A binder for this site on a bacterial DUF192 domain-containing protein had to solve a mixed chemical problem. The surface offered backbone groups that could hydrogen-bond to a partner strand, aromatic and aliphatic side chains to be covered, and charges of both signs nearby. All structures and changes in binding described here were calculated from modelled complexes, and none was measured.

Target sequence: MKAASVLPPTLFALLVAASPAQATAPCPPQVASQVRVATQVFRVEVAAGEAERARGLSGRKSLPAGSGMWFVFPAPGKHAFWMQDMAFAIDLVWIGPDRRVLGAQGLTPCGPRDCPVQHPPAPVAFVLEVNAGAFAGKPGDRVEWTCSP

Starting sequence of the 75-residue minibinder: MAESPAARRRRQARALRRLEELMERHGISADDIEPEALARLERIVSAYPDMPLRTMEELLLEAKEGDTADEFAHA

A model of the two together, with the target as the first chain:
Amino acid sequence: MKAASVLPPTLFALLVAASPAQATAPCPPQVASQVRVATQVFRVEVAAGEAERARGLSGRKSLPAGSGMWFVFPAPGKHAFWMQDMAFAIDLVWIGPDRRVLGAQGLTPCGPRDCPVQHPPAPVAFVLEVNAGAFAGKPGDRVEWTCSP
Amino acid sequence: MAESPAARRRRQARALRRLEELMERHGISADDIEPEALARLERIVSAYPDMPLRTMEELLLEAKEGDTADEFAHA
Repeated sequence: MKAASVLPPTLFALLVAASPAQATAPCPPQVASQVRVATQVFRVEVAAGEAERARGLSGRKSLPAGSGMWFVFPAPGKHAFWMQDMAFAIDLVWIGPDRRVLGAQGLTPCGPRDCPVQHPPAPVAFVLEVNAGAFAGKPGDRVEWTCSP
Repeated sequence: MAESPAARRRRQARALRRLEELMERHGISADDIEPEALARLERIVSAYPDMPLRTMEELLLEAKEGDTADEFAHA
């Protein structure tokens, strides 16, 4: 009477084997050289200062294939954009503070009399701009970046 | 060649007068707009003095409704 309960000594299993490295955020977004969205990778020039963001791609003749501009804001917000002084069409990609695509839209150069303001669908922390038709991602896609060594 | 400082100031002053005229047309006084939103609107208009009138009107109406963008940038 009284069965002794057998406690297996399973507590000596050092389950260290399932720990992925914490290298998932190795570099600041302000010094990114590439941005990945889904299966696409773009080489980026960064606009992280106020003057750089204000200028954007305006005044440029073109954007090389596979390249983009990576806008980094100091805080999430309703950051608006316009196509004034743009010479070519782009895809503008709105990216939230959770590093996911909120939406994207194709934009064409505006004329001298009508240059509508473009508003994000929700607060954004980043914007990616690439050549028109180059973006193949969708809302909810994860956004990642890497930096040059 | 870069625009002279005097020419730049004249273009900015003209743009701000256009904004004042739009405000009058819409029956909007400076007191109808939150002070921070008005200051941002005037900064944007001064930064882009060749802004089309329709764009300026859009920004004005947004500022009055409290829907002011936090930052305004070229694509």

The starting design, which served as the first reference, paired a short strand with the target backbone at Ala80 and Trp82. Its third helix and the preceding loop lay against target Trp82, Val117 and their neighbours.

The variant Y48M/L59I reduced predicted binding. In the binder's loop, Met48 rested on target Trp82 as tyrosine had, while on the third helix Ile59 only grazed target Val117, which leucine had packed against. Binder His74 gained a hydrogen bond to Trp82. Losing the aromatic ring or moving the leucine's branch point could each have loosened the fit.

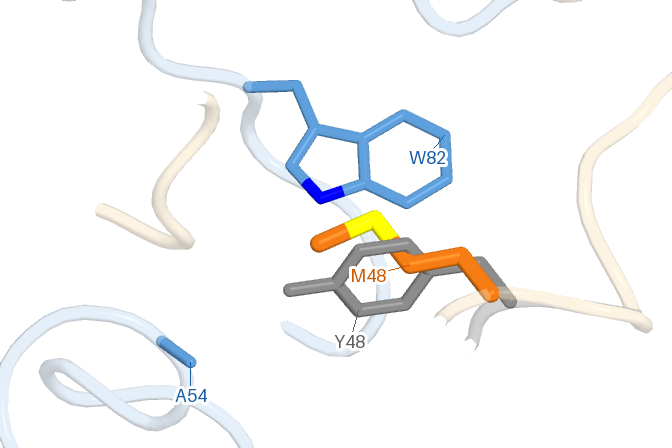
Y48M beside target Ala54 and Trp82, with the old side chain gray, the new one orange and target residues blue. Dashes in these pictures mark polar contacts in a single prediction; the description keeps to bonds found in a majority of the models.

With F72A, computed binding went down. Phe72, on the binder's strand, had covered target Ala80, Trp82 and Val117, and the alanine variant could not be placed reliably. A methyl group was probably too small to fill this hydrophobic space.

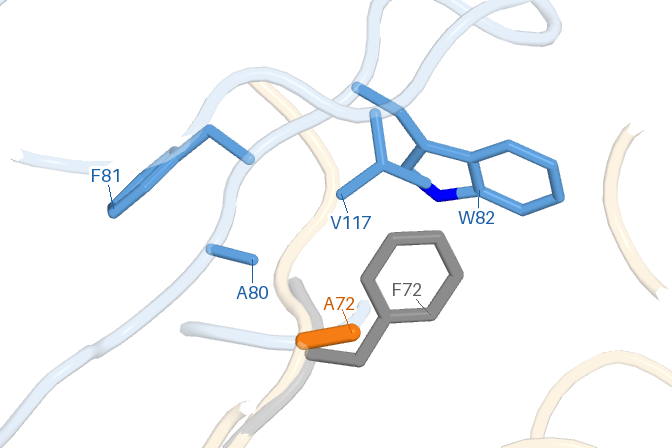
F72A with target Ala80, Phe81, Trp82 and Val117.

The predicted effect of T55D/H74Q was strongly negative. Thr55, on the binder's third helix, had touched target Trp82 and hydrogen-bonded to the Cys115 backbone. Binder His74, at the strand's end, had lain among target Ala54, Arg55, Ser58, Trp82 and Gln84. No dependable model emerged. A carboxylate beside the tryptophan may have been costly, but the two edits could not be separated.

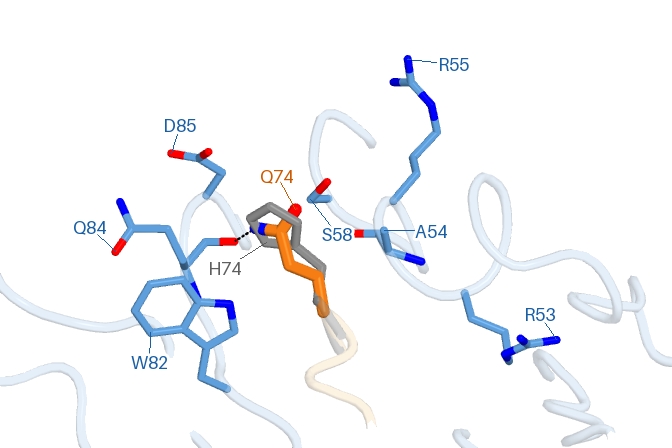
H74Q among target Arg53, Ala54, Ser58, Trp82, Gln84 and Asp85.

R43K/F72E was expected to hurt badly, and its binding geometry was uncertain. Arg43, on the binder's second helix, had made no steady target contact. The likelier cause was therefore Glu72, which would bring a charge into the nonpolar space between target Ala80, Trp82 and Val117.

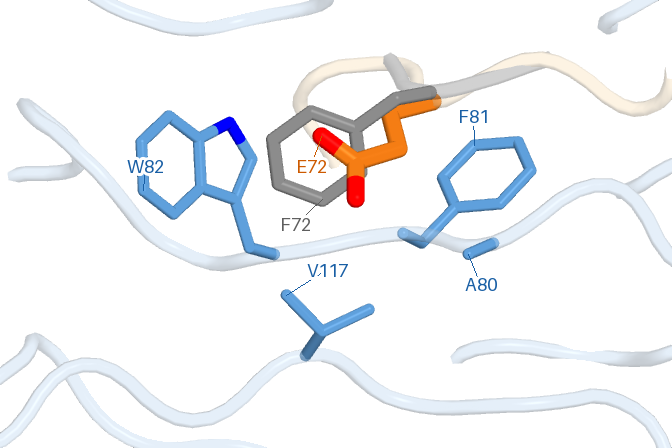
F72E with target Ala80, Phe81, Trp82 and Val117.

A69Y left predicted binding essentially unchanged. Ala69, in the loop before the binder's strand, had only brushed target Lys78 and Ala80. Tyrosine packed against Ala80, Val117 and His119 and hydrogen-bonded to the histidine, yet the added contact brought no clear benefit. The reference was kept.

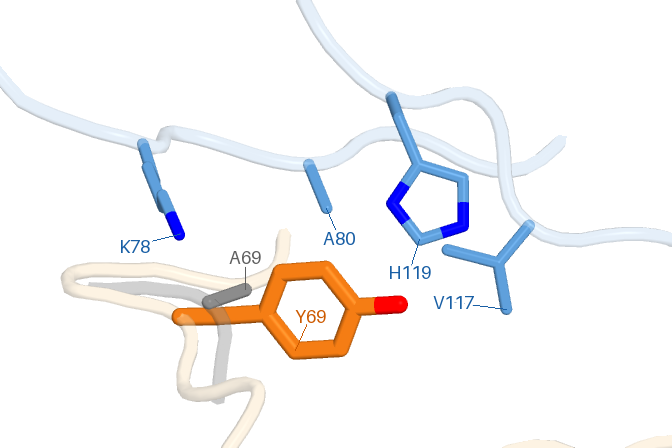
A69Y near target Lys78, Ala80, Val117 and His119.

Computed binding fell with L59F. Binder Leu59 had fitted against target Val117, whereas the phenylalanine variant had no well-defined placement. Together with the earlier isoleucine variant, this suggested a need for leucine's particular shape as well as its hydrophobicity.

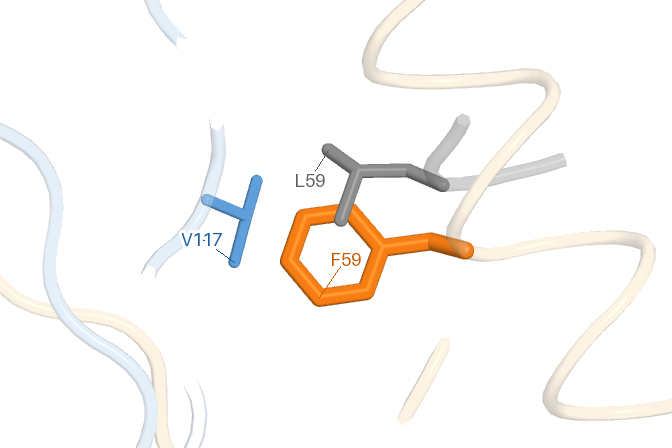
L59F beside target Val117.

For D70R/A73D, predicted binding was greatly reduced. Binder Asp70 had hydrogen-bonded to the backbone of target Lys78, and binder Ala73 had nestled against target Arg53 and Phe81 while pairing with the backbone of Ala80 and Trp82. The new complex could not be modelled with confidence. Arginine near the lysine, or aspartate crowded against the aromatic ring, might have upset the strand pairing.

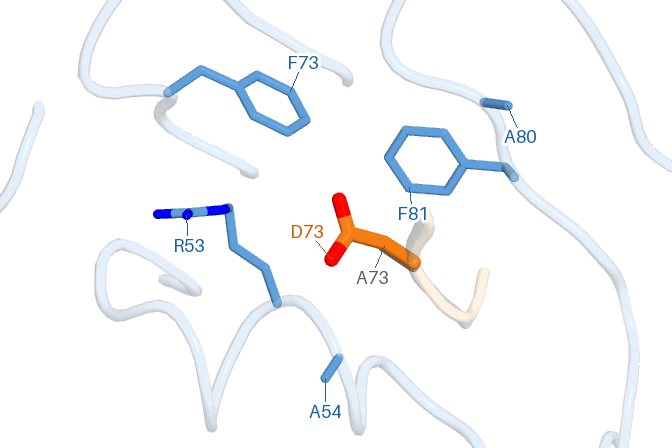
A73D with target Arg53, Ala54, Phe73, Ala80 and Phe81.

Y48W sent computed binding sharply down. The binder's tyrosine had packed on target Trp82, but tryptophan yielded no trustworthy arrangement. Its fused rings may have been too bulky for this loop position.

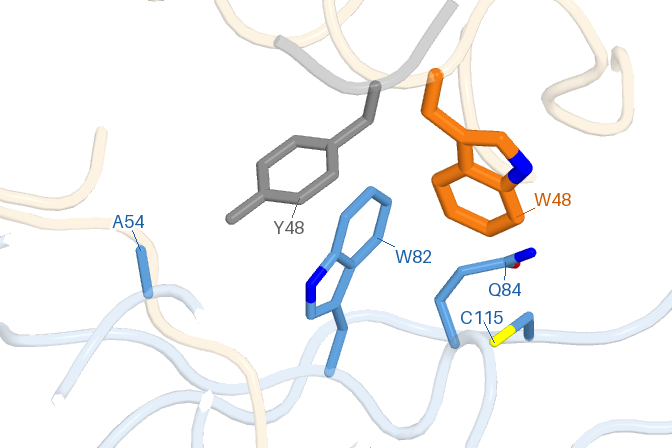
Y48W near target Ala54, Trp82, Gln84 and Cys115.

With H74R, computed binding went up sharply. Like the histidine, binder Arg74 packed on target Ala54, Trp82 and Gln84, but it also hydrogen-bonded to the Gln84 side chain and formed a salt bridge with Asp85. Its backbone pairing shifted from target Ala54 to Arg53, and binder Tyr48 gained contact with Ala54. A long side chain with a positive tip seemed well suited to crossing nonpolar surface and ending among polar groups. This variant became the reference.

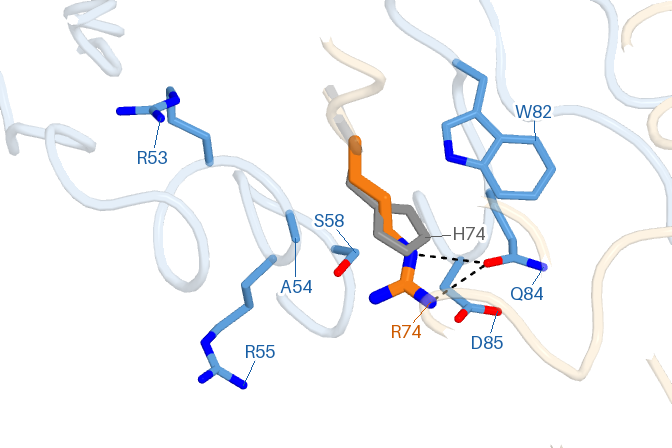
H74R among target Arg53, Ala54, Ser58, Trp82, Gln84 and Asp85.

A69P had a strongly positive predicted effect. Binder Pro69 packed on target Ala80, which alanine had scarcely reached, and binder Glu58 gained a hydrogen bond to the target Val117 backbone. Since tyrosine had made broader contact without benefit, proline may have acted by stiffening the approach to the strand. The edit was carried forward with H74R.

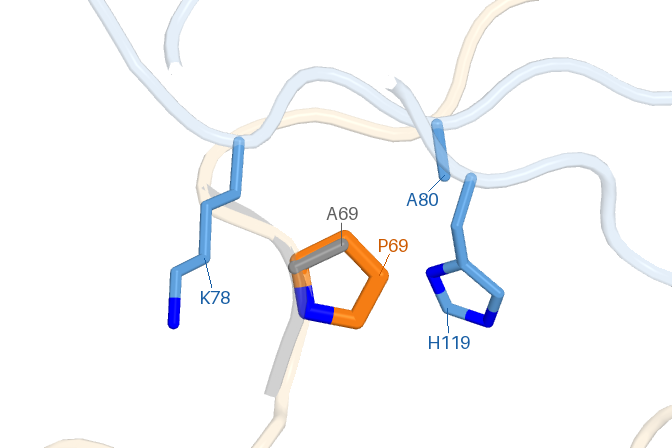
A69P near target Lys78, Ala80 and His119.

Predicted binding held about level with R54S. On the binder's third helix, Arg54 had packed against target Asp114 and formed a salt bridge with it. Serine instead hydrogen-bonded to the target Arg113 backbone, and binder Arg74 gained contact with target Ser58. The salt bridge appeared replaceable, although the reference retained it.

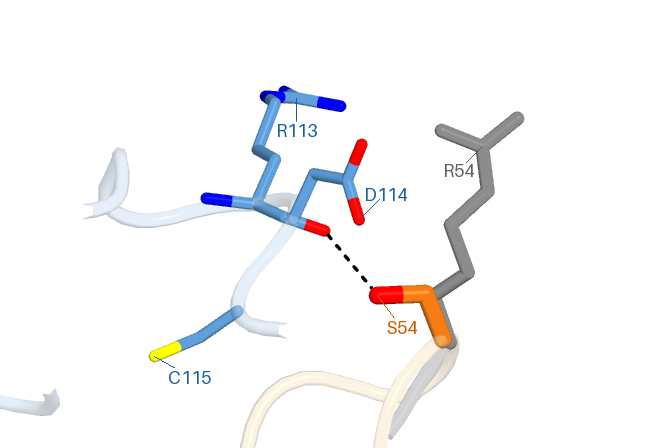
R54S beside target Arg113, Asp114 and Cys115.

A73W was expected to hurt. Binder Trp73 preserved the strand pairing and alanine's contacts, and reached further to target Glu50, Ala54, Phe73 and His79. However, binder Glu71 lost its salt bridge to target Arg53 and its contact with Phe73, while binder Tyr48 lost touch with Ala54. The large ring apparently gained surface at its neighbours' expense.

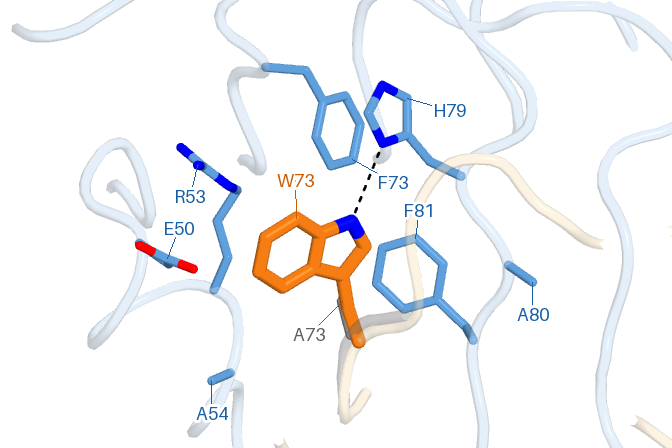
A73W among target Glu50, Arg53, Ala54, Phe73, His79 and Phe81.

E71Q made little difference to computed binding and was not adopted. On the binder's strand, glutamine replaced the salt bridge to target Arg53 with a hydrogen bond, while keeping the packing on Phe73 and His79 and the backbone pairing with Ala80. A negative charge seemed unnecessary here.

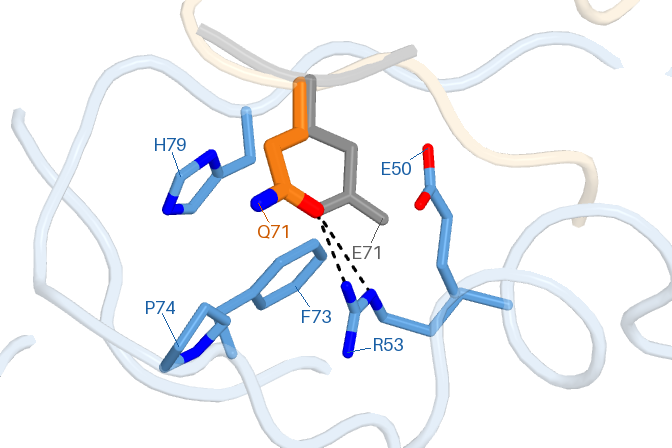
E71Q with target Glu50, Arg53, Phe73 and His79.

The variant T68L/F72L improved predicted binding. Binder Leu72 covered the same target residues as phenylalanine had in the reference: Ala80, Phe81, Trp82 and Val117. In the binder's loop, Leu68 grazed target Lys78, where threonine had made no lasting contact. Elsewhere, binder Asp50 and Arg74 gained hydrogen bonds to target Gln84 and Ser58, respectively, while binder Glu58 lost its bond to Val117. The complex may have settled into a better fit, but neither edit could be credited alone. Both entered the reference.

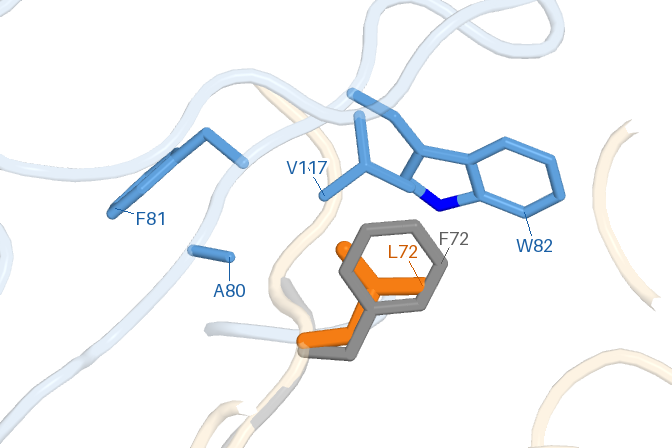
F72L with target Ala80, Phe81, Trp82 and Val117.

The predicted effect of E58R was roughly neutral. Glu58, on the binder's third helix, had packed on target Val117. Arginine instead formed a salt bridge with target Asp114, and binder Leu59 also lost contact with Val117. The gain and losses may have cancelled, and the reference stood.

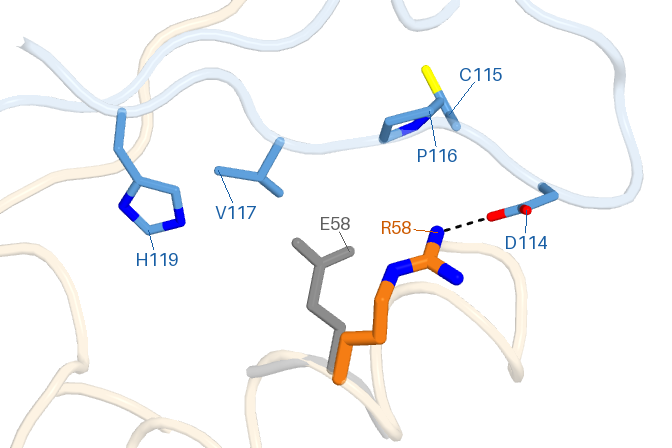
E58R near target Asp114, Cys115, Val117 and His119.

Computed binding hardly moved with Y48F/R74K, so neither edit was kept. Binder Phe48 retained tyrosine's packing on target Ala54 and Trp82, suggesting that the hydroxyl contributed little. Binder Lys74 gave up arginine's hydrogen bonds to target Ser58 and Gln84 but formed a salt bridge with Asp85, which arginine no longer made in this reference. Either long, positive side chain could apparently find polar partners.

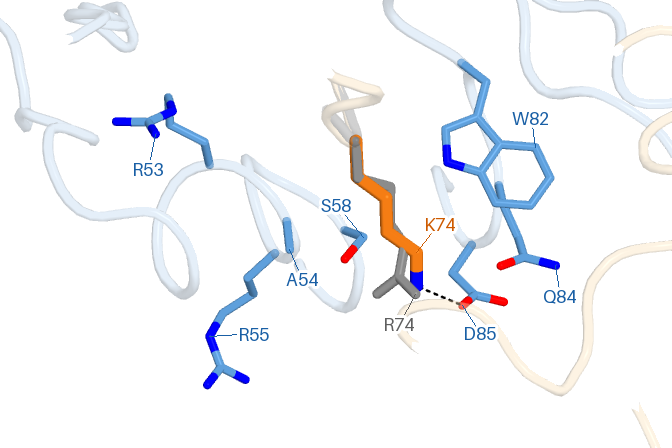
R74K among target Arg53, Ala54, Ser58, Trp82, Gln84 and Asp85.

With E71D, predicted binding was about the same, and the edit was set aside. The shorter binder side chain lost the salt bridge to target Arg53 and the contact with Phe73, instead packing against His79 and hydrogen-bonding to it. Backbone pairing with Ala80 persisted and probably mattered more than the choice of polar partner.

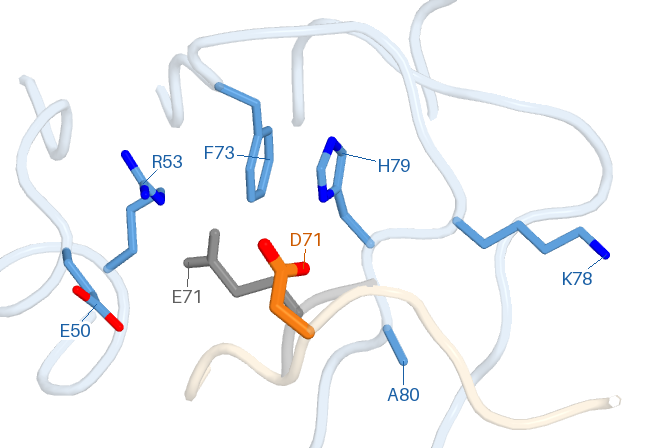
E71D with target Arg53, Phe73, Lys78, His79 and Ala80.

The best design overall carried T68L/A69P/F72L/H74R. Its predicted binding was greatly improved over the start, and its interface was modelled with confidence.

Final sequence: MAESPAARRRRQARALRRLEELMERHGISADDIEPEALARLERIVSAYPDMPLRTMEELLLEAKEGDLPDELARA

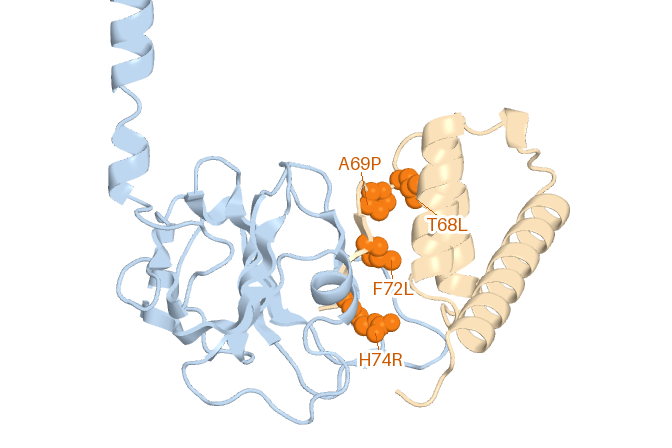
The final complex, with the target pale blue, the binder pale orange and side chains that differ from the start as orange spheres.

For this target, the predictions favored a binder strand paired with the backbone at Ala80 and Trp82, with closely fitted nonpolar side chains around Trp82 and Val117. On the binder, that meant leucine or phenylalanine at 72, leucine at 59 and a single aromatic ring at 48, alongside the retained Thr55. They also favored proline at 69, a small residue at 73 and a long, positive side chain at 74 reaching toward target Gln84 and Asp85. Binder positions 54, 58 and 71 tolerated other polar residues. The changes to avoid were shrinking residue 72 to alanine, adding bulk at 48, 59 or 73 and, on the less certain evidence of paired edits, placing acidic groups at 55, 72 or 73.